A tyrosine on a loop of Type-4 uracil-DNA glycosylase, an enzyme that removes uracil from DNA, lies against the middle helix of a 72-residue, three-helix minibinder. The enzyme is our target, and each candidate below edits the template, meaning the best binder design so far. All structures and binding outcomes here are predictions, with no experimental measurements behind them.

Target sequence: MSKQELMDELVAELRVCRRCSLWTQARNVVSGEGNLDASVVLVGEAPGRQEDIMGRPFVGAAGKLLDELLTSIKLTRAQVYITNLVKHRPPGNRDPRPDEINACSRYLDRQIIIVKPRLIITLGRHASRYILSRGKIRISGITKTRGKIYNLRLFGIPVRVATTLHPAAALYNPNYRSLVEEDFHRIRTILSEPTQPERDETLTRERNP

Starting binder: SEEDRLIRSSNREARRLLERVRRERLSFEEAPEILEKAQALIIDAEDEASRRLKRELYRRTYEYERALRAEQ

The two are predicted to dock like this:
């Protein structure tokens, strides 16, 4: 099946998904959007208020900042694939619970398998924790983890993972804004590097305790 | 540490925003936006005070949104 057909099948499943209770209060499921052949996938935590209304990821104020950050590294929203760890908005914008993540993360796994990115950018603590755990890496929090680049194999796919804060934190705190901008600058450097067998894997492994 | 100072500073601003919502009797349209800003300022909630603040912000956000839907 084509990538589009596989994604259409996933979206059809999501539209009727009741595997956790988040659907009961959400207006829309928010599956994701973008280029199915993208080299870069961005993973946030959960839909917010505007995303829930519009059925699209990252369309509120944090999404506008994300667009600016992508532009700063010479990417457009149309060139990437954007999704969240959970696909329905938690009531009151609360963090998703472990059981909700366990129920919904299967769709994220399938999206990664369909897109086969070279780089995953994780936005915030929950997305970073989940993706890194699939590569057998544990983190204590996002503040101490952000800015690191990992060389992993996820679902048989060799991929780099870059962690950073959720853009929502950067909207209202200039210090967090500066940190996210630093992380994206580092990502730009990674995107410009050709894959070289003698170099990349060893350096990243040394940074990953 | 620098990280600890950033977290404390951000949490102070989040508490200030919550107190504003309590004090000013903001509209059902205005209060959720301010509460969402406060939520975003708390990025790691590793101590009990931060977890309590975050839970309070979520609860109030939910209450305002529910009340707004009931008015419609």
């Amino acid at each position: 099946m084509s990538k589009q057909e596989l994604m259409d099948e996933l979206v059809a499943e999501l539209r009727v998904c009741r595997r956790c209770s988040l659907w009961t209060q959400a207006r829309n499921v928010v599956s994701g959007e973008g280029n199915l052949d993208a080299s870069v996938v961005l993973v946030g935590e959960a839909p917010g208020r505007q995303e829930d209304i519009m059925g699209r990821p990252f369309v509120g104020a944090a999404g506008k900042l994300l667009d600016e950050l992508l532009t700063s590294i010479k990417l457009t929203r149309a060139q990437v694939y954007i999704t969240n760890l959970v696909k329905h908005r938690p009531p009151g914008n609360r963090d998703p619970r472990p059981d909700e993540i366990n129920a919904c993360s299967r769709y994220l796994d399938r999206q990664i398998i369909i897109v086969k990115p070279r780089l995953i950018i994780t936005l915030g603590r929950h997305a970073s924790r989940y993706i890194l755990s699939r590569g057998k890496i544990r983190i204590s929090g996002i503040t101490k983890t952000r800015g690191k680049i990992y060389n992993l194999r996820l679902f048989g796919i060799p991929v780099r993972v870059a962690t950073t804060l959720h853009p929502a934190a950067a909207l209202y705190n200039p210090n967090y804004r500066s940190l996210v901008e630093e992380d994206f600058h580092r990502i730009r450097t990674i995107l410009s590097e050709p894959t070289q067998p003698e170099r990349d894997e060893t350096l990243t492994r040394e940074r990953n305790p | 540490s620098e990280e600890d100072r950033l977290i404390r500073s951000s949490n102070r601003e989040a508490r200030r925003l919550l107190e504003r919502v309590r004090r000013e009797r903001l509209s059902f349209e205005e209060a959720p936006e301010i509460l969402e800003k406060a939520q975003a300022l708390i990025i790691d909630a590793e101590d009990e005070a931060s977890r309590r603040l975050k839970r309070e912000l979520y609860r109030r956000t939910y209450e305002y949104e529910r009340a707004l839907r009931a008015e419609q």

The edit R51E reverses a charge in the binder's third helix, where Arg51 has no lasting contact with the target. Would swapping the template for this candidate improve predicted binding? Yes, it is an improvement, and it becomes the template. Glu51 lies near the target's Asp95, also negative, so that contact does not explain the gain. Shedding a positive charge may suit this arginine-rich site.

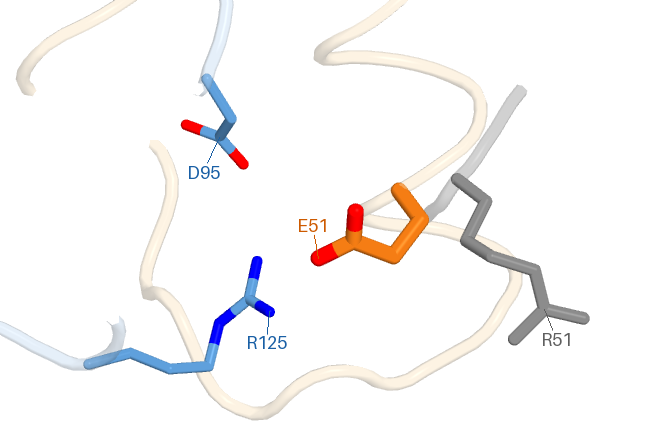
R51E beside target Asp95 and Arg125, with the old side chain gray, the new one orange and target residues blue. Dashes in these pictures mark polar contacts in a single prediction; only those that persist from model to model count as bonds in the text.

Further along that helix, binder Arg69 sits near another positive charge, target Arg27. Can an R69L candidate out-bind the template? No, the prediction is a tie, and the template stays. Leu69 makes no steady contact, and the repulsion it removes probably costs little.

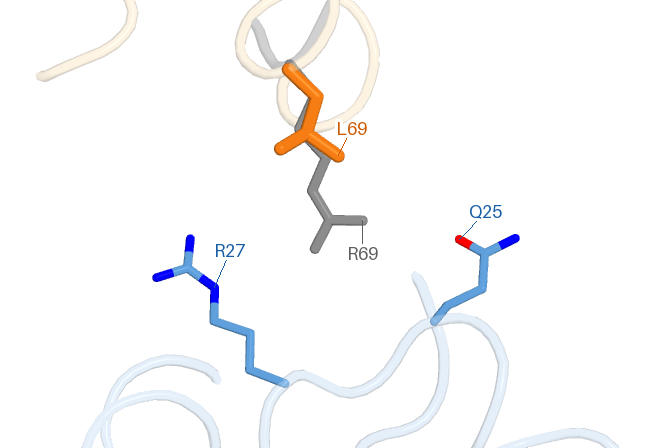
R69L with target Gln25 and Arg27.

Binder Ser10, in the first helix, hydrogen-bonds to target Asn173, while Glu33, in the second, grazes target Arg49. Can you tell whether S10N with E33L gains or loses affinity? It loses predicted affinity. Asn10 keeps the bond and adds bonding and packing with target Tyr176, but Leu33 finds no partner, and binder Leu41 comes off target Tyr172. The larger side chain at 10 may shift the fit, or the acid at 33 may be missed.

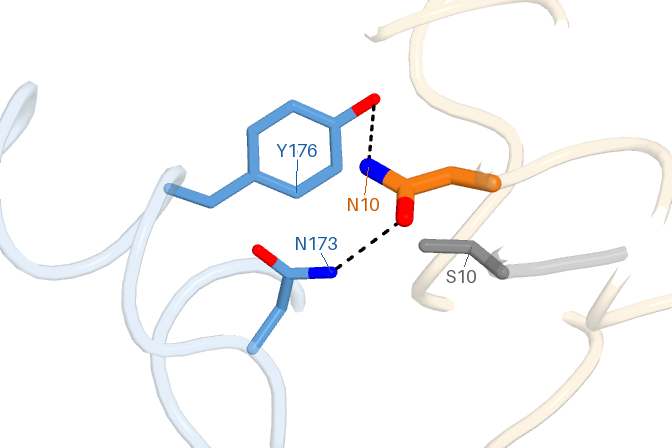
S10N with target Asn173 and Tyr176.

Lys37, in the binder's second helix, rests against the target's loop tyrosine, Tyr172. Does the design bind better with K37V? No, it is predicted to bind worse. Val37 still touches the ring, but binder Glu36 and Gln39 lose their hydrogen bonds to target Asn93. A short, branched side chain may seat this helix less well than lysine's long, flexible one.

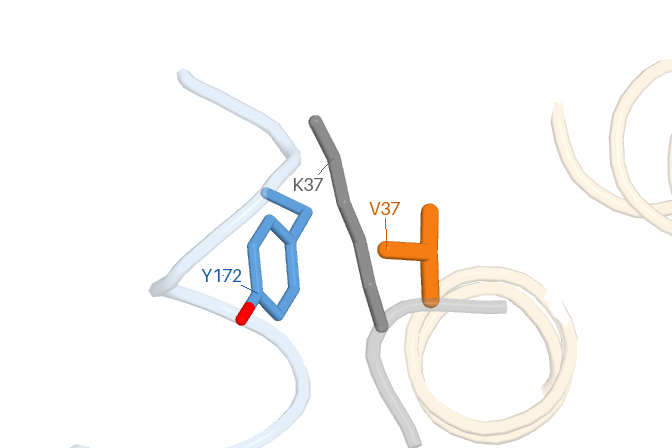
K37V with target Tyr172.

One turn on, binder Leu41 also meets Tyr172, and its backbone hydrogen-bonds to target Asn173. Lys54, in the third helix, forms a salt bridge with target Asp95, close to target Arg125. Do L41I and K54Q improve complementarity at the interface? No, modelled binding worsens greatly, and the binder cannot be placed reliably. Branching next to the backbone at 41 or the loss of charge at 54 could be responsible.

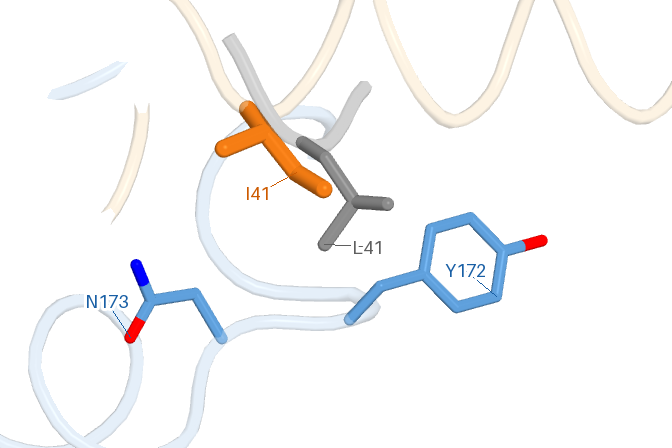
L41I with target Tyr172 and Asn173.

Leu6, in the binder's first helix, leans on target Tyr176, and binder Arg69 still faces target Arg27. Gain, loss or no change from L6A with R69E? A predicted loss. Glu69 forms a salt bridge with Arg27, but Ala6 hardly reaches the tyrosine. The lost hydrophobic packing plausibly outweighs the new charge pair.

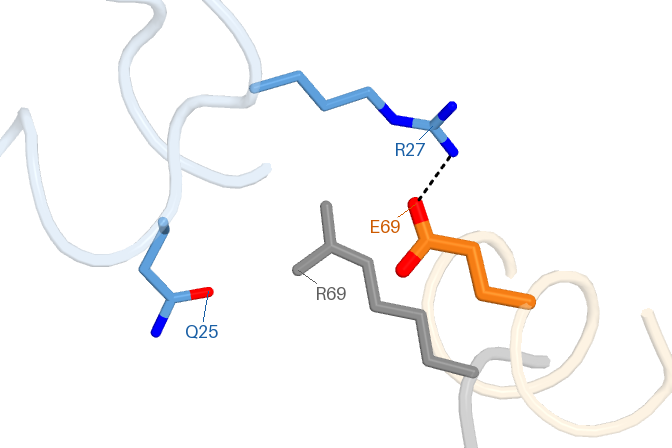
R69E with target Gln25 and Arg27.

The next candidate combines L6E, at the same leucine against target Tyr176, with E46M. Glu46, in the loop between the binder's second and third helices, forms salt bridges with target Arg125 and Arg129. Would adopting this pair improve on the template? No, it is a large predicted setback, with no dependable bound arrangement. Putting a charge against an aromatic ring and taking one away from two arginines could both hurt, though their effects cannot be separated.

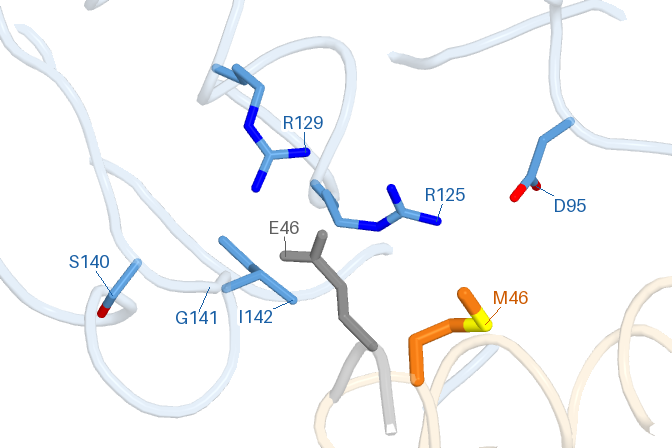
E46M laid onto the earlier design's pose, with target residues including Arg125, Arg129 and Ile142.

In that same binder loop, Ala45 has no regular partner on the target. Can an A45D candidate out-bind the template? No, it falls short in the prediction. Asp45 touches target Gly141 and hydrogen-bonds to target Ile142 and Thr143, yet binder Asp44 now lies near target Asp95, and binder Arg69 near target Arg89. Those like charges, or the cost of stripping water from an aspartate, may outweigh the new bonds.

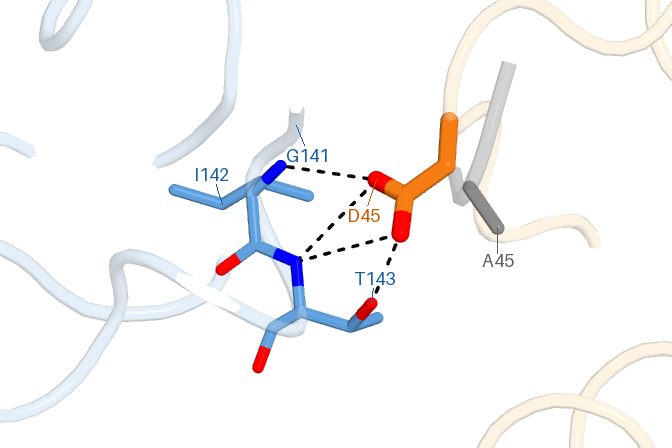
A45D with target Gly141, Ile142 and Thr143.

Pro32, in the binder's second helix, only brushes target Arg49, and Arg66, in the third, makes no sustained contact. Would you say that P32I with R66E loses or gains affinity? It gains a great deal of predicted affinity and becomes the template, with R51E retained. Ile32 packs against Arg49, and binder Ile43 moves from target Tyr176 to His166, Ala168 and Ala169, although binder Asp44 gives up its salt bridge to target Arg125. Glu66 has no steady partner. Better packing, a helix freed of proline and a more negative binder could all contribute, so neither edit takes sole credit.

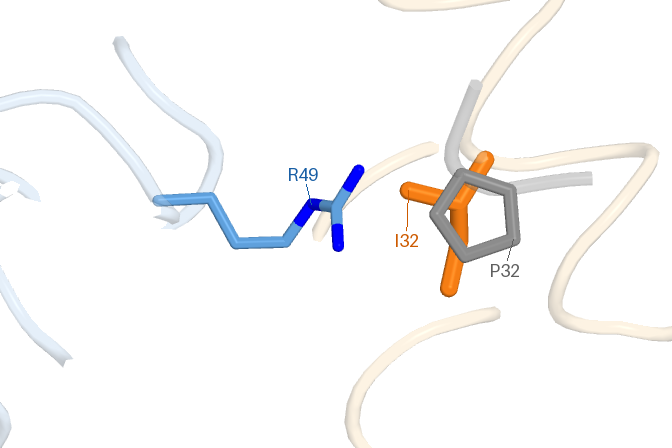
P32I with target Arg49.

The binder's loop residue Ile43 now nestles against target His166, Ala168 and Ala169. Does the design bind better with I43V? No, predicted binding is about the same, so the template keeps isoleucine. Val43 loses the histidine but holds both alanines, which appears to be enough.

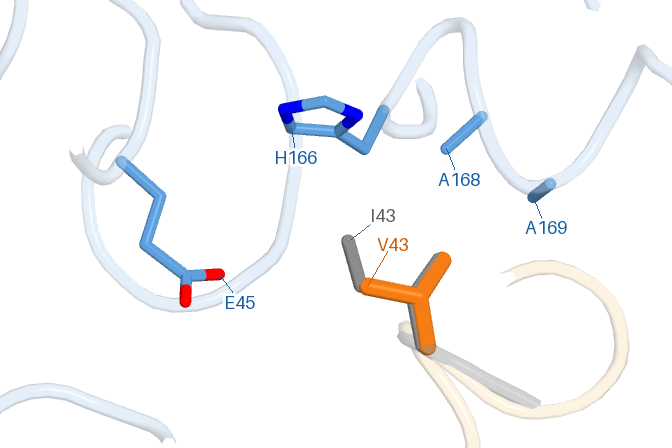
I43V with target Glu45, His166, Ala168 and Ala169.

In this template, binder Ala45 lightly touches target Arg125. Does A45G improve the fit at the interface? No, computed binding worsens. Gly45 has no stable contact, binder Ile43 slips from target His166 and Ala168 toward Tyr176, and binder Glu3 leaves target Thr143. Glycine's flexibility may unsettle a loop whose shape suits alanine.

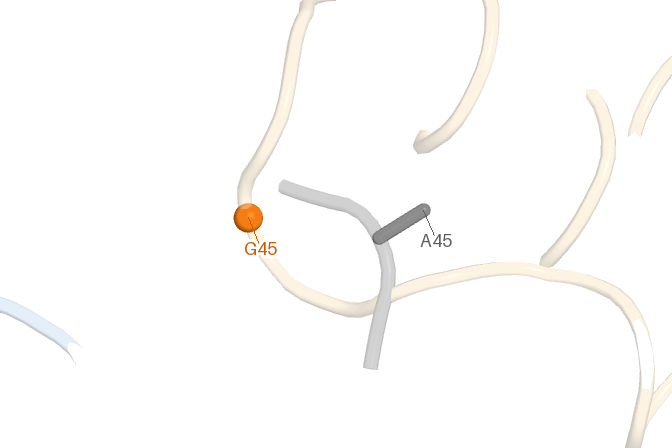
A45G with the old binder laid onto the new pose and no target residue near enough to draw.

Binder Leu6 now lies against target Asn175 and Tyr176, while binder Lys54 sits near the like charge of target Arg125. Gain, loss or no change from L6M with K54L? A large predicted loss, leaving no trustworthy model of the complex. Lys54's contacts here do not explain it. Methionine may fit less snugly than leucine, or position 54 may need its lysine, but neither edit is tested alone.

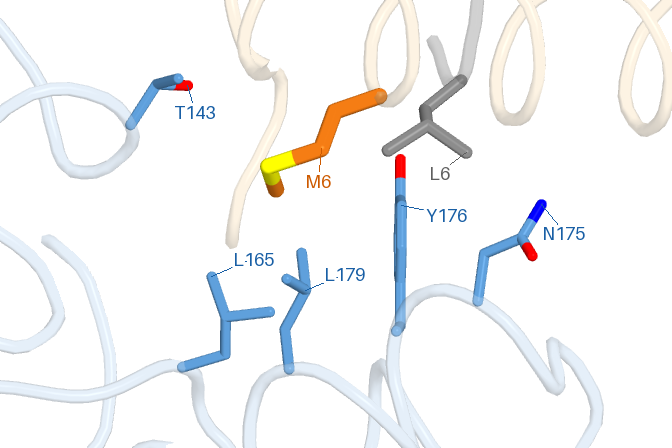
L6M with target residues including Asn175, Tyr176 and Leu179.

Another candidate pairs I43V with A45N, changing the binder isoleucine that meets target His166, Ala168 and Ala169 and the alanine that skims target Arg125. Would it make a better template? No, it is a predicted setback. Val43 trades those partners for target Tyr176, and Asn45 holds on to nothing. Since I43V alone ties, A45N is the likely cause, perhaps through a change in loop shape.

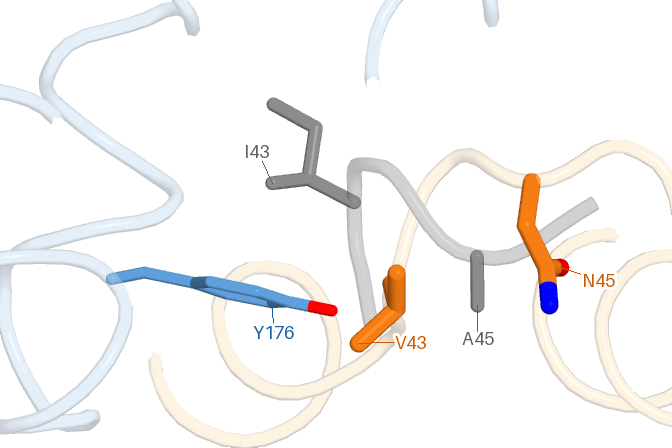
I43V and A45N with target Tyr176, the old binder laid onto the new pose.

Glu3, in the binder's first helix, touches target Thr143, and Tyr58, in the third, lies across target Asn93, Arg94 and Asp95. Can E3K with Y58N out-bind the template? No, the two designs tie in the prediction, and the template stays. Lys3 hydrogen-bonds to the backbone of Thr143, while Asn58 bonds to the target backbone at Gly92 and Asn93 and still touches Arg94. These polar contacts may make up for the lost ring.

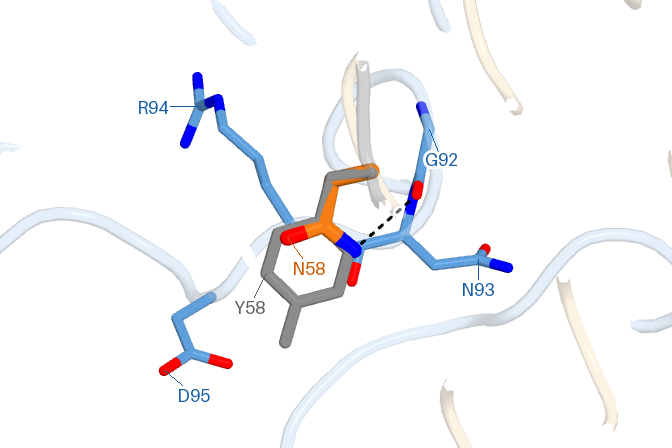
Y58N with target Gly92, Asn93, Arg94 and Asp95.

Glu36, in the binder's second helix, forms salt bridges with target Arg49 and Arg89 and a hydrogen bond with target Asn93. Binder Ile43 still meets target His166 and the two alanines. Do E36W and I43Y improve complementarity? No, predicted binding worsens. Tyr43 keeps that packing and adds a hydrogen bond to target Glu45, but Trp36 merely rests on Arg49, which binder Ile32 no longer reaches. Losing the glutamate's polar network is a plausible cause, though bulk at 43 may also matter.

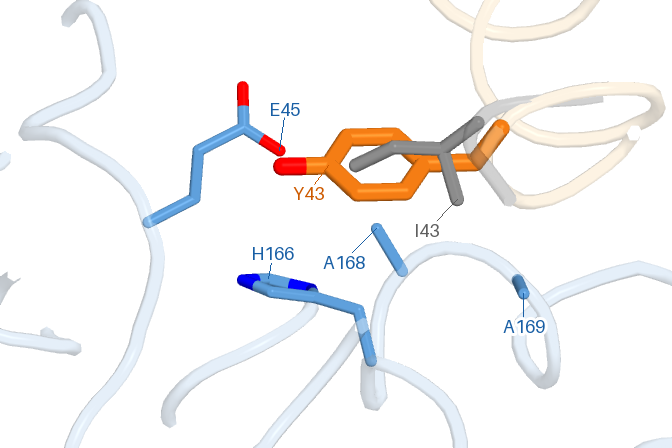
I43Y with target Glu45, His166, Ala168 and Ala169.

Binder Glu46 pairs with target Arg125 and Arg129 and bonds to the backbone of target Ile142. Binder Glu51, still near target Asp95, also pairs with Arg125 in this template. Could you say whether E46K with E51P gains or loses affinity? It is expected to lose affinity. Neither new residue keeps a steady contact. Lysine is probably repelled by the arginines, and proline both removes an acid and may strain the third helix.

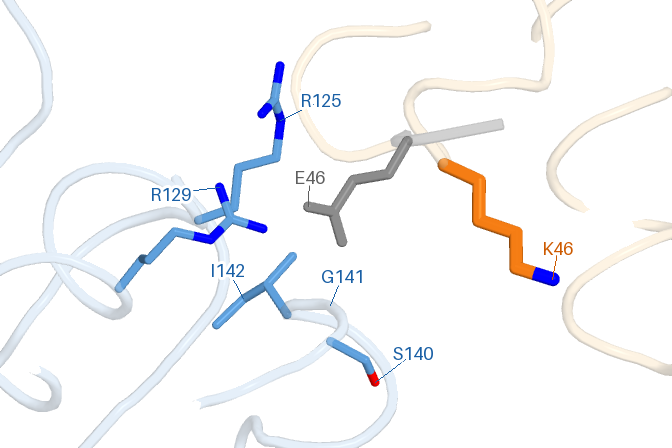
E46K with target residues including Arg125, Arg129 and Ile142.

The best design of the series carries P32I, R51E and R66E. It is predicted to bind far better than the start, with a confidently modelled interface.

Final binder: SEEDRLIRSSNREARRLLERVRRERLSFEEAIEILEKAQALIIDAEDEASERLKRELYRRTYEYEEALRAEQ

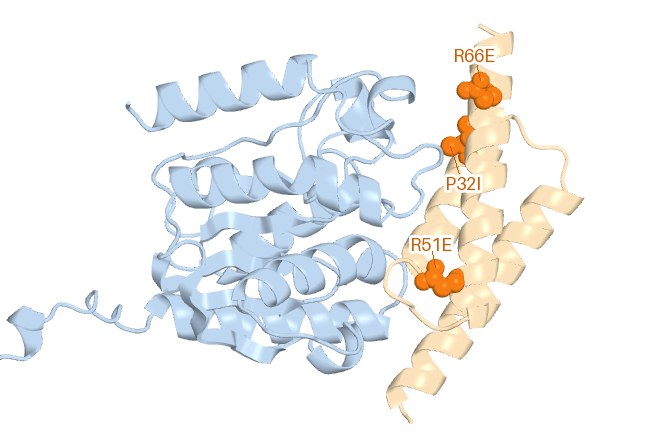
The final complex, with the target pale blue, the binder pale orange and side chains that differ from the start as orange spheres.

The predictions favor a binder that meets this target's arginines with acids: Glu36 for target Arg49 and Arg89, Glu65 for Arg89, Glu46 for target Arg125 and Arg129, and Glu51 for Arg125. They also favor nonpolar packing, with binder Leu6 on target Tyr176, and binder Ala40, Leu41 and the long stem of Lys37 around target Tyr172. Binder Ile32 against Arg49 is favored together with Glu66, and either isoleucine or valine serves at binder position 43, against target Ala168 and Ala169.

The modelled binder does best keeping Ala45 in its loop. Every candidate that replaces Leu6 or Lys54 also fares worse, though always alongside another edit, whereas positions 3 and 58 tolerate the one pair tried. The predictions argue against removing the acids that face arginines, shortening Lys37 to valine, and assuming that extra hydrogen bonds make a better design.